The target was a CAP domain-containing protein from Mycolicibacterium.

Target sequence: MFVVPAAADAAPEVAQAVSAAREGASCGPLKYNPAVEHAADIVNRSTFTFLSHTSENVPIDEPHPVAVTRDLGIDADKVMSLQGAGQDEGKAIKGLLIQGRDAIPDCSYTDFGVSHLYESASGYHLVVAVLVGK

Starting minibinder sequence: SNLSKEARKLRKEIRKLVKQIRKLIKKLKKNKDNPKKAKRIADEIRELAKKGLKKFSEYIDLIDDDDDKELIKKFIFFLKIDAIFKYLSKNSVQ

A model of the two together, with the target as the first chain:
Amino acid sequence: MFVVPAAADAAPEVAQAVSAAREGASCGPLKYNPAVEHAADIVNRSTFTFLSHTSENVPIDEPHPVAVTRDLGIDADKVMSLQGAGQDEGKAIKGLLIQGRDAIPDCSYTDFGVSHLYESASGYHLVVAVLVGK
Amino acid sequence: SNLSKEARKLRKEIRKLVKQIRKLIKKLKKNKDNPKKAKRIADEIRELAKKGLKKFSEYIDLIDDDDDKELIKKFIFFLKIDAIFKYLSKNSVQ
Repeated sequence: MFVVPAAADAAPEVAQAVSAAREGASCGPLKYNPAVEHAADIVNRSTFTFLSHTSENVPIDEPHPVAVTRDLGIDADKVMSLQGAGQDEGKAIKGLLIQGRDAIPDCSYTDFGVSHLYESASGYHLVVAVLVGK
Repeated sequence: SNLSKEARKLRKEIRKLVKQIRKLIKKLKKNKDNPKKAKRIADEIRELAKKGLKKFSEYIDLIDDDDDKELIKKFIFFLKIDAIFKYLSKNSVQ
């Protein structure tokens, strides 16, 4: 059983956008999953840390989403990580939705989690959605 | 694809910028022993990355959809390249 802290409400616009894009599918909605949210935040913070220059040793490659979900104990056979960035949240979300055009309505995905971070030095909004399925 | 002529032109320009930056990174590696030339190459890489960020922003505003899933990763590439070269320029000891 996962107990999700208040951070589960940190990215409502991203979550709403992914849920809306899923409405076109013949299957049911994606289930919001706090453990998958944690995976999305790990991916997003890798980019955030790179841009903010808060560590000189941050890898340029993003963490592999399969490895992240496995390390968190998420039982999934399919994992998809979708990313967006922009100087306003709407542009960041638009990029994420375009990248996820095929994956979000794909019925083999059942659960999702999202992350939104604002990196103030660059002025970029960073958004991630992770989708998982069995 | 349903891309407009303007959007297709921008997509082509974005791809060209990625190739140009990759070539300049190789050139930079060859010129590490010439600090003055290396700095000129690094400055050019960063200017191209800034141009890529601007063109991508224009591109995303124009489109509703794109069949090139890897194109969004090119935006993250420009963003990371700009960040690295901005950081190195700020912390240069040469």

All structures and changes in binding described here were predicted computationally, and none was confirmed by measurement.

The first step was I72P in the binder's third helix, where the isoleucine lay against G95 and Q99 of a target helix. Predicted binding improved, and this became the best design so far. The proline kept those neighbours and added target I98. Nearby, binder D66 and K69 engaged target R101 and binder K73 met target Q99, although binder S57 lost its hydrogen bond to target K91. The compact, rigid ring probably helped seat this stretch against the target helix.

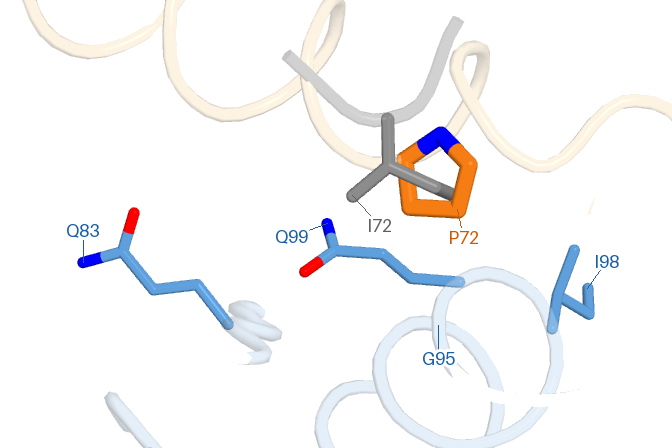
I72P beside target Q83, G95, I98 and Q99, with the old side chain in gray, the new one in orange and target residues in blue. Here and below, any dashes link polar atoms that lie close in one sampled model; the description keeps to bonds found in a majority of the models.

With P72 carried forward, A83M replaced an alanine farther along the third helix that rested on target L51. The variant ranked far worse and was dropped. The methionine only grazed target L51, E119 and S122, while binder K80 moved its hydrogen bond from the backbone of target I60 to that of target D61. A long side chain may not have fitted where a methyl group had sat, disturbing the neighbouring contacts.

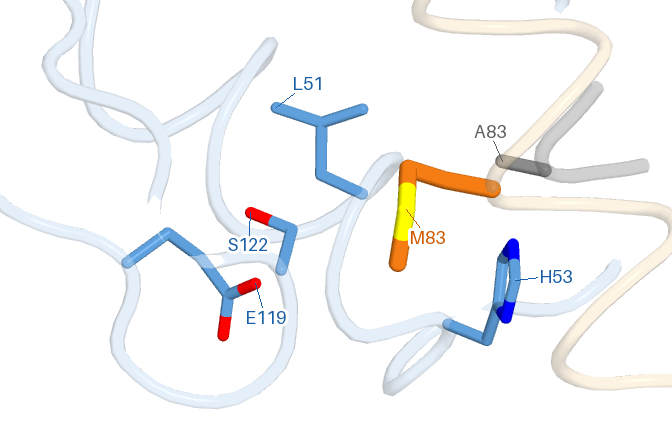
A83M with target L51, H53, E119 and S122.

In the binder's second helix, I60L changed a residue that touched target K91 and K94 and formed a backbone hydrogen bond with K94. Predicted binding was reduced, so isoleucine stayed. Leucine preserved the interactions with K94 but lost K91, and the return of the hydrogen bond from binder S57 to K91 did not compensate. These side chains are equal in size, which suggested that isoleucine's branching better suited the hydrocarbon stems of the target lysines.

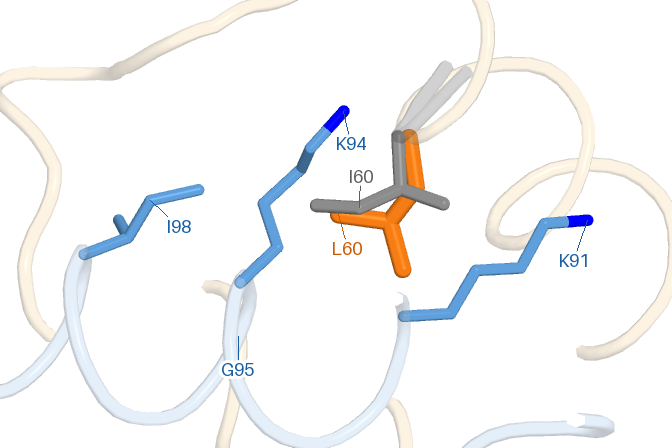
Binder substitution I60L with target K91, K94, G95 and I98.

K73G removed a third-helix side chain that leaned on target Q99. Predicted binding was essentially unchanged, and the substitution was not kept. Glycine made only faint contact with Q99, and binder I63 lost its contact with target I98. The lysine apparently contributed little, despite lying at the interface.

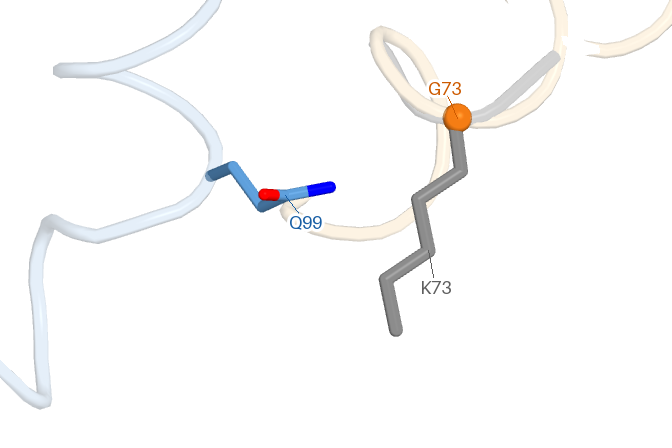
K73G next to target Q99.

The next step, K80T, altered a third-helix lysine that lay against target F50 and hydrogen-bonded to the backbone of target I60. By the model, this variant was far less likely to bind, and lysine was retained. Threonine still touched F50, but the hydrogen bond disappeared, as did the contacts of binder I63 and K69 with target I98 and Q99, respectively. Threonine was probably too short to bring a polar group to the target loop.

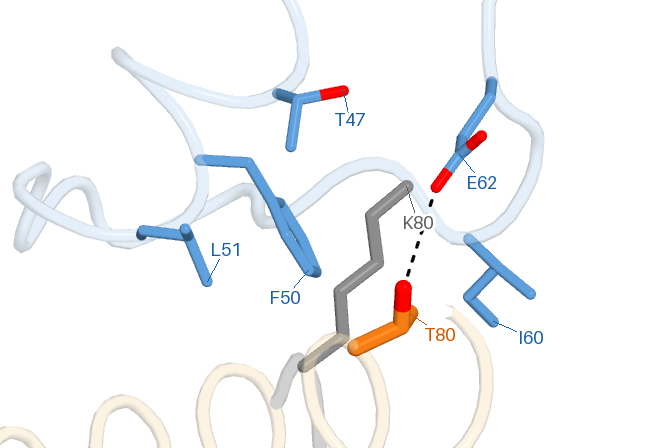
K80T with target T47, F50, L51, I60 and E62.

V18G fell in the binder's first helix, at a valine with no consistent contact with the target. It ranked better and joined I72P in the best design so far. The glycine did not engage the target either, and the gain at the interface came elsewhere, between binder D67 and target R101. Glycine usually destabilizes helices, and the contacts did not explain how it helped here. An indirect adjustment of the fold was one possibility.

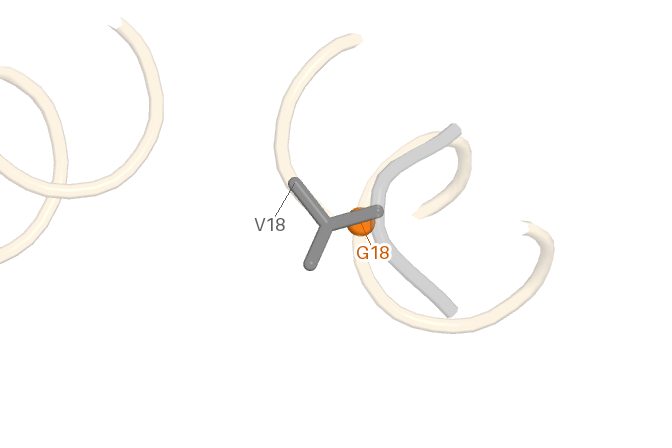
V18G, with no target residue near enough to be drawn.

On this new background, I60L was tried again, with the binder's isoleucine still touching target K91 and K94. The variant ranked worse and was set aside. As before, leucine held on to K94 and let go of K91, while binder S57 gained a hydrogen bond to K91. The apparent preference for isoleucine's shape had survived the change in the first helix.

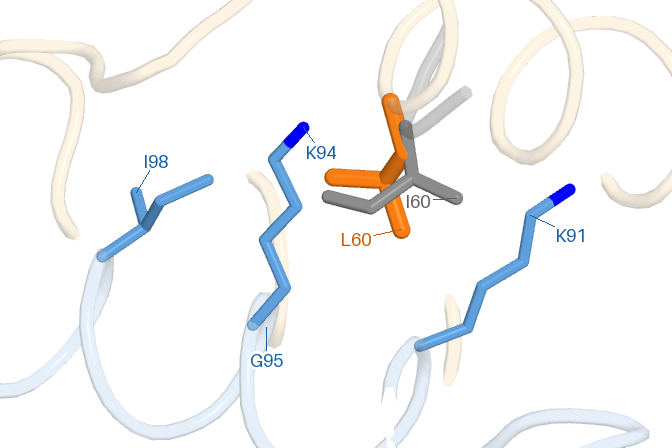
Binder substitution I60L alongside target K91, K94, G95 and I98.

K69P lay in the loop before the binder's third helix. The lysine contacted target Q99, R101 and D102 and formed a salt bridge with D102. This substitution reduced predicted binding and was not carried forward. Proline touched only Q99. With neither a positive charge nor a long reach, it could not pair with the aspartate, which probably accounted for part of the loss.

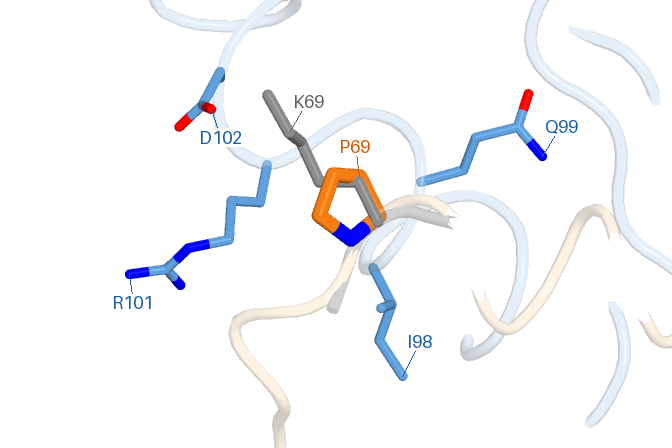
K69P with target I98, Q99, R101 and D102.

S57D introduced a negative charge into the second helix, where the serine no longer made any lasting contact with the target. The ranking stayed about the same, and serine remained. The aspartate did form a salt bridge with target K91. Such pairs often yield little because both charges must give up favorable interactions with water, and that may have been the case here.

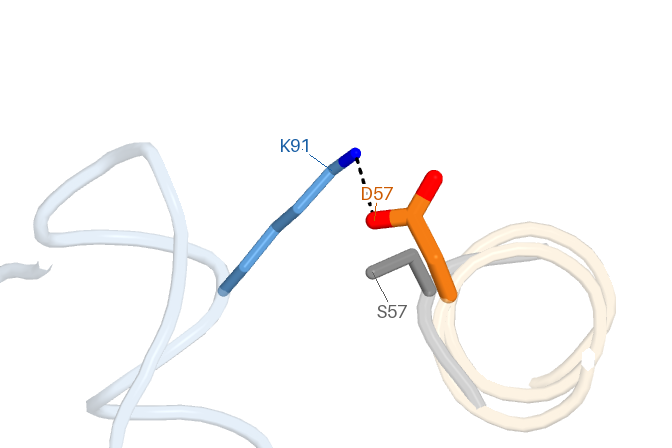
S57D next to target K91.

Back in the third helix, I76K replaced an isoleucine that sat over G84 and A85 of a target strand. Predicted binding was greatly reduced, and the variant was discarded. The model could not place it reliably on the target, so no new contacts could be read. Glycine and alanine offer a low surface suited to a nonpolar partner, and burying a charge against it was probably costly.

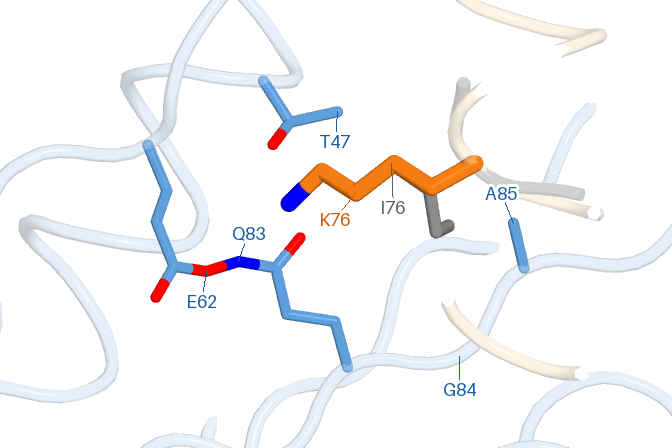
I76K laid onto the earlier design's pose, with target T47, E62, Q83, G84 and A85.

K80S returned to the binder lysine that now touched target T47, F50 and I60 while hydrogen-bonding to that isoleucine's backbone. It ranked far worse than the best design so far. Serine had no stable contact with the target, and the binder adopted a different pose. Together with the threonine result, this suggested that a short hydroxyl-bearing side chain could not replace lysine's long stem and polar tip.

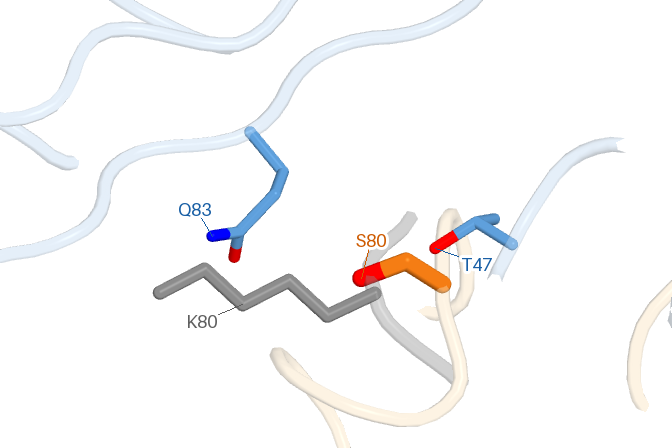
K80S with target T47 and Q83, the old binder laid onto the new pose.

D66E lengthened an acidic residue in the binder's loop that made a backbone hydrogen bond with target R101. The model judged the variant less likely to bind, so aspartate was kept. Glutamate touched target I98 instead of making that bond, and binder D67 also lost its contact with R101. Since the charge was the same, the likely cause was a change in how the loop met the arginine.

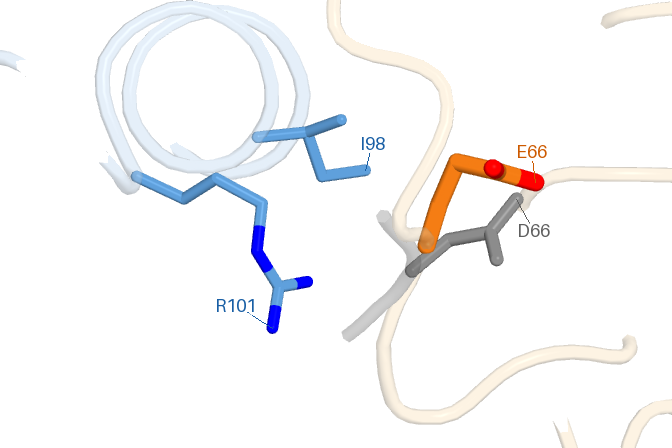
D66E with target I98 and R101.

P72A exchanged the binder proline, nestled against target G95, I98 and Q99, for alanine. Predicted binding fell sharply, and proline stayed. Alanine merely brushed G95 and Q99. In addition, binder I60 parted from target K91 and binder D67 from target R101. A methyl group seemed unable to fill the space the ring had occupied or to hold the surrounding backbone in the same way.

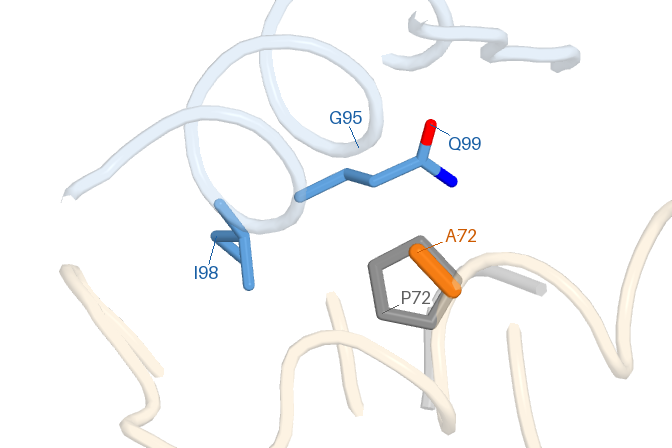
P72A with target G95, I98 and Q99.

In the second helix, L53Y placed an aromatic ring where leucine had only marginal contact with target Y124. Predicted binding was about the same, and the substitution was not adopted. The tyrosine's contact with Y124 was also marginal, while binder I60 and L79 lost their contacts with target K91 and L51, respectively. The position was probably too peripheral for extra bulk to help.

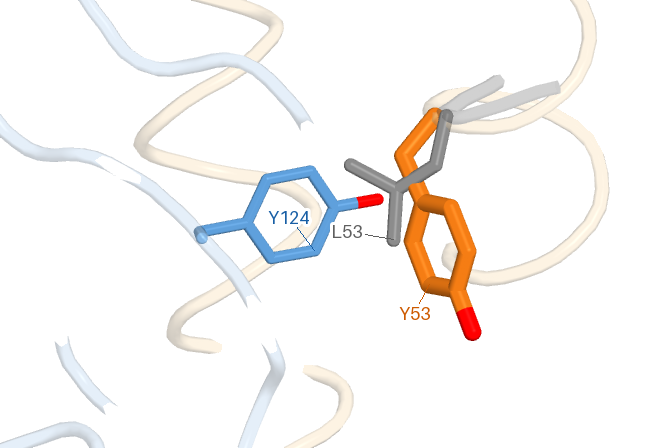
L53Y next to target Y124.

Y87N, toward the far end of the third helix, replaced a tyrosine that rested against H53 in a target loop. The variant ranked about level with the best design so far, which kept its tyrosine. Asparagine only skimmed target T54, and binder A83 lost contact with target L51. The aromatic contact at this edge appeared to be dispensable.

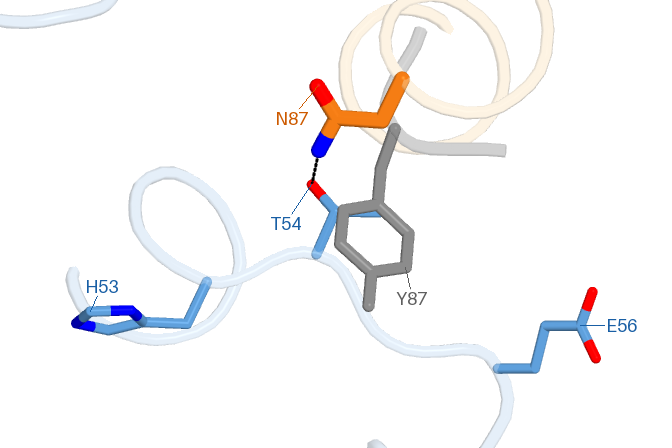
Y87N with target H53, T54 and E56.

L79P changed a leucine in the middle of the third helix that spanned target L51 and Y124. By the model, binding became much less likely, and the variant was dropped. Proline made no sustained contact with the target, and the binder sat differently. Within a helix, proline lacks the amide hydrogen needed for regular backbone bonding, so helix distortion and lost hydrophobic contact may both have contributed.

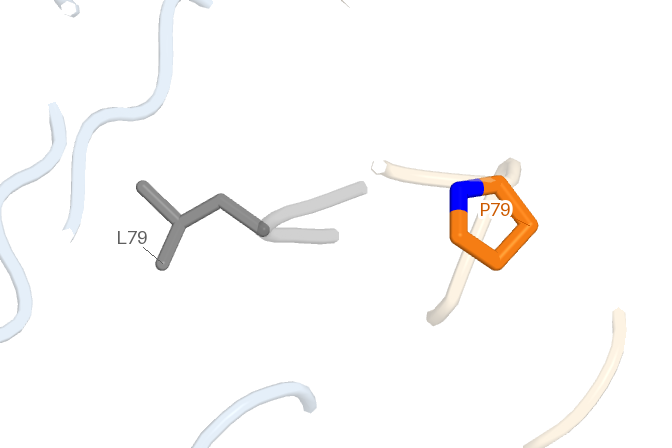
L79P, with the old binder laid onto the new pose and no target residue close enough to be drawn.

K80H put histidine in place of the binder lysine that ran past target T47 and F50 to the backbone of target I60. It ranked worse, though the drop was smaller than with threonine or serine, and lysine was retained. Histidine kept T47 and F50 but hydrogen-bonded to target E62 instead. Binder I76 gained contact with target Q83, while binder A83 lost target L51. The ring probably supplied some of lysine's bulk without matching its reach or full charge.

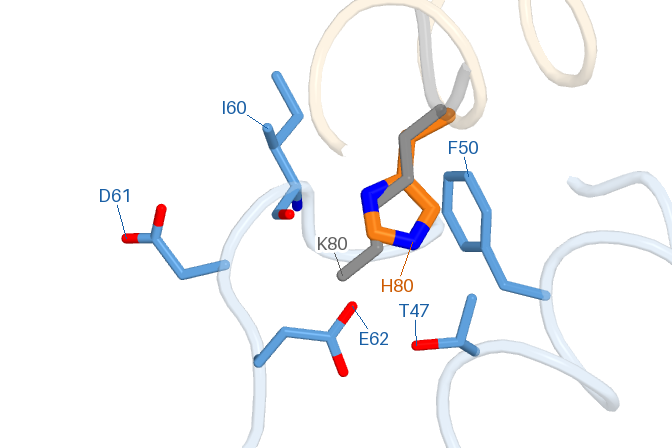
K80H with target T47, F50, I60, D61 and E62.

P72S introduced a small polar residue where the binder proline met target G95, I98 and Q99. Predicted binding was greatly reduced, and the substitution was rejected. Serine hydrogen-bonded to Q99, but the ring's nonpolar contacts were gone, and binder I60, D67 and K69 lost touch with target K91, R101 and Q99, respectively. As with alanine, the likely problem was the loss of proline's shape and rigidity, which the new bond did not offset.

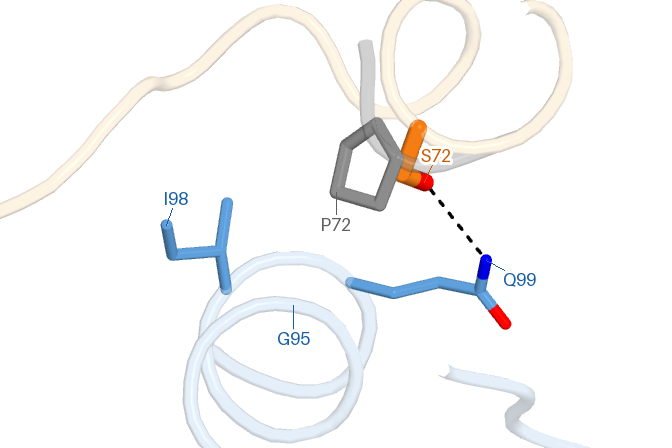
P72S with target G95, I98 and Q99.

The best design overall carried I72P and V18G. It ranked far better than the starting design, and its interface was predicted with confidence.

Final minibinder sequence: SNLSKEARKLRKEIRKLGKQIRKLIKKLKKNKDNPKKAKRIADEIRELAKKGLKKFSEYIDLIDDDDDKELPKKFIFFLKIDAIFKYLSKNSVQ

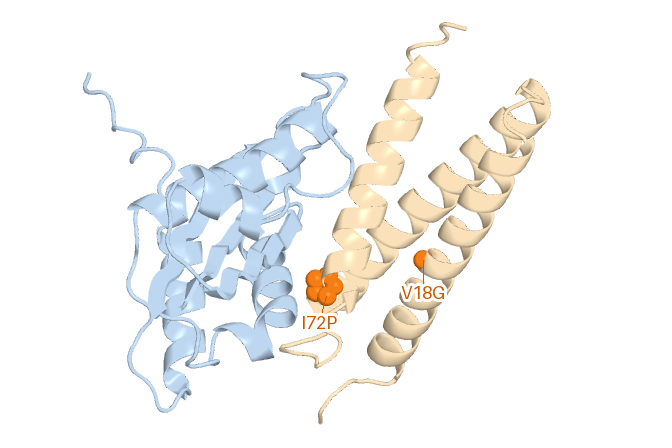
The whole final complex, with the target in pale blue, the binder in pale orange and the side chains that differ from the start as orange spheres.

For this target, the predictions favored a binder anchored by its third helix. Proline at position 72 suited target G95, I98 and Q99 better than isoleucine, and far better than alanine or serine. Nonpolar I76 covered target G84 and A85, L79 spanned target L51 and Y124, and a small residue suited position 83 beside L51. Position 80 did best with lysine, long enough to lie along target T47 and F50 and bond to the backbone of target I60. Binder F75 and I84 added hydrophobic contacts but were never varied.

Around that core, the model preferred isoleucine at binder position 60 against target K91 and K94, aspartate at 66 beside target R101, and lysine at 69 paired with target D102. Glycine at 18 was favored for reasons that remained unclear, while the substitutions tried at 53, 57, 73 and 87 made little difference. The predictions argued against a positive charge at 76, a long side chain at 83, short ones at 80, and proline at 69 or 79. They also favored preserving the existing close fit over trading it for a new hydrogen bond.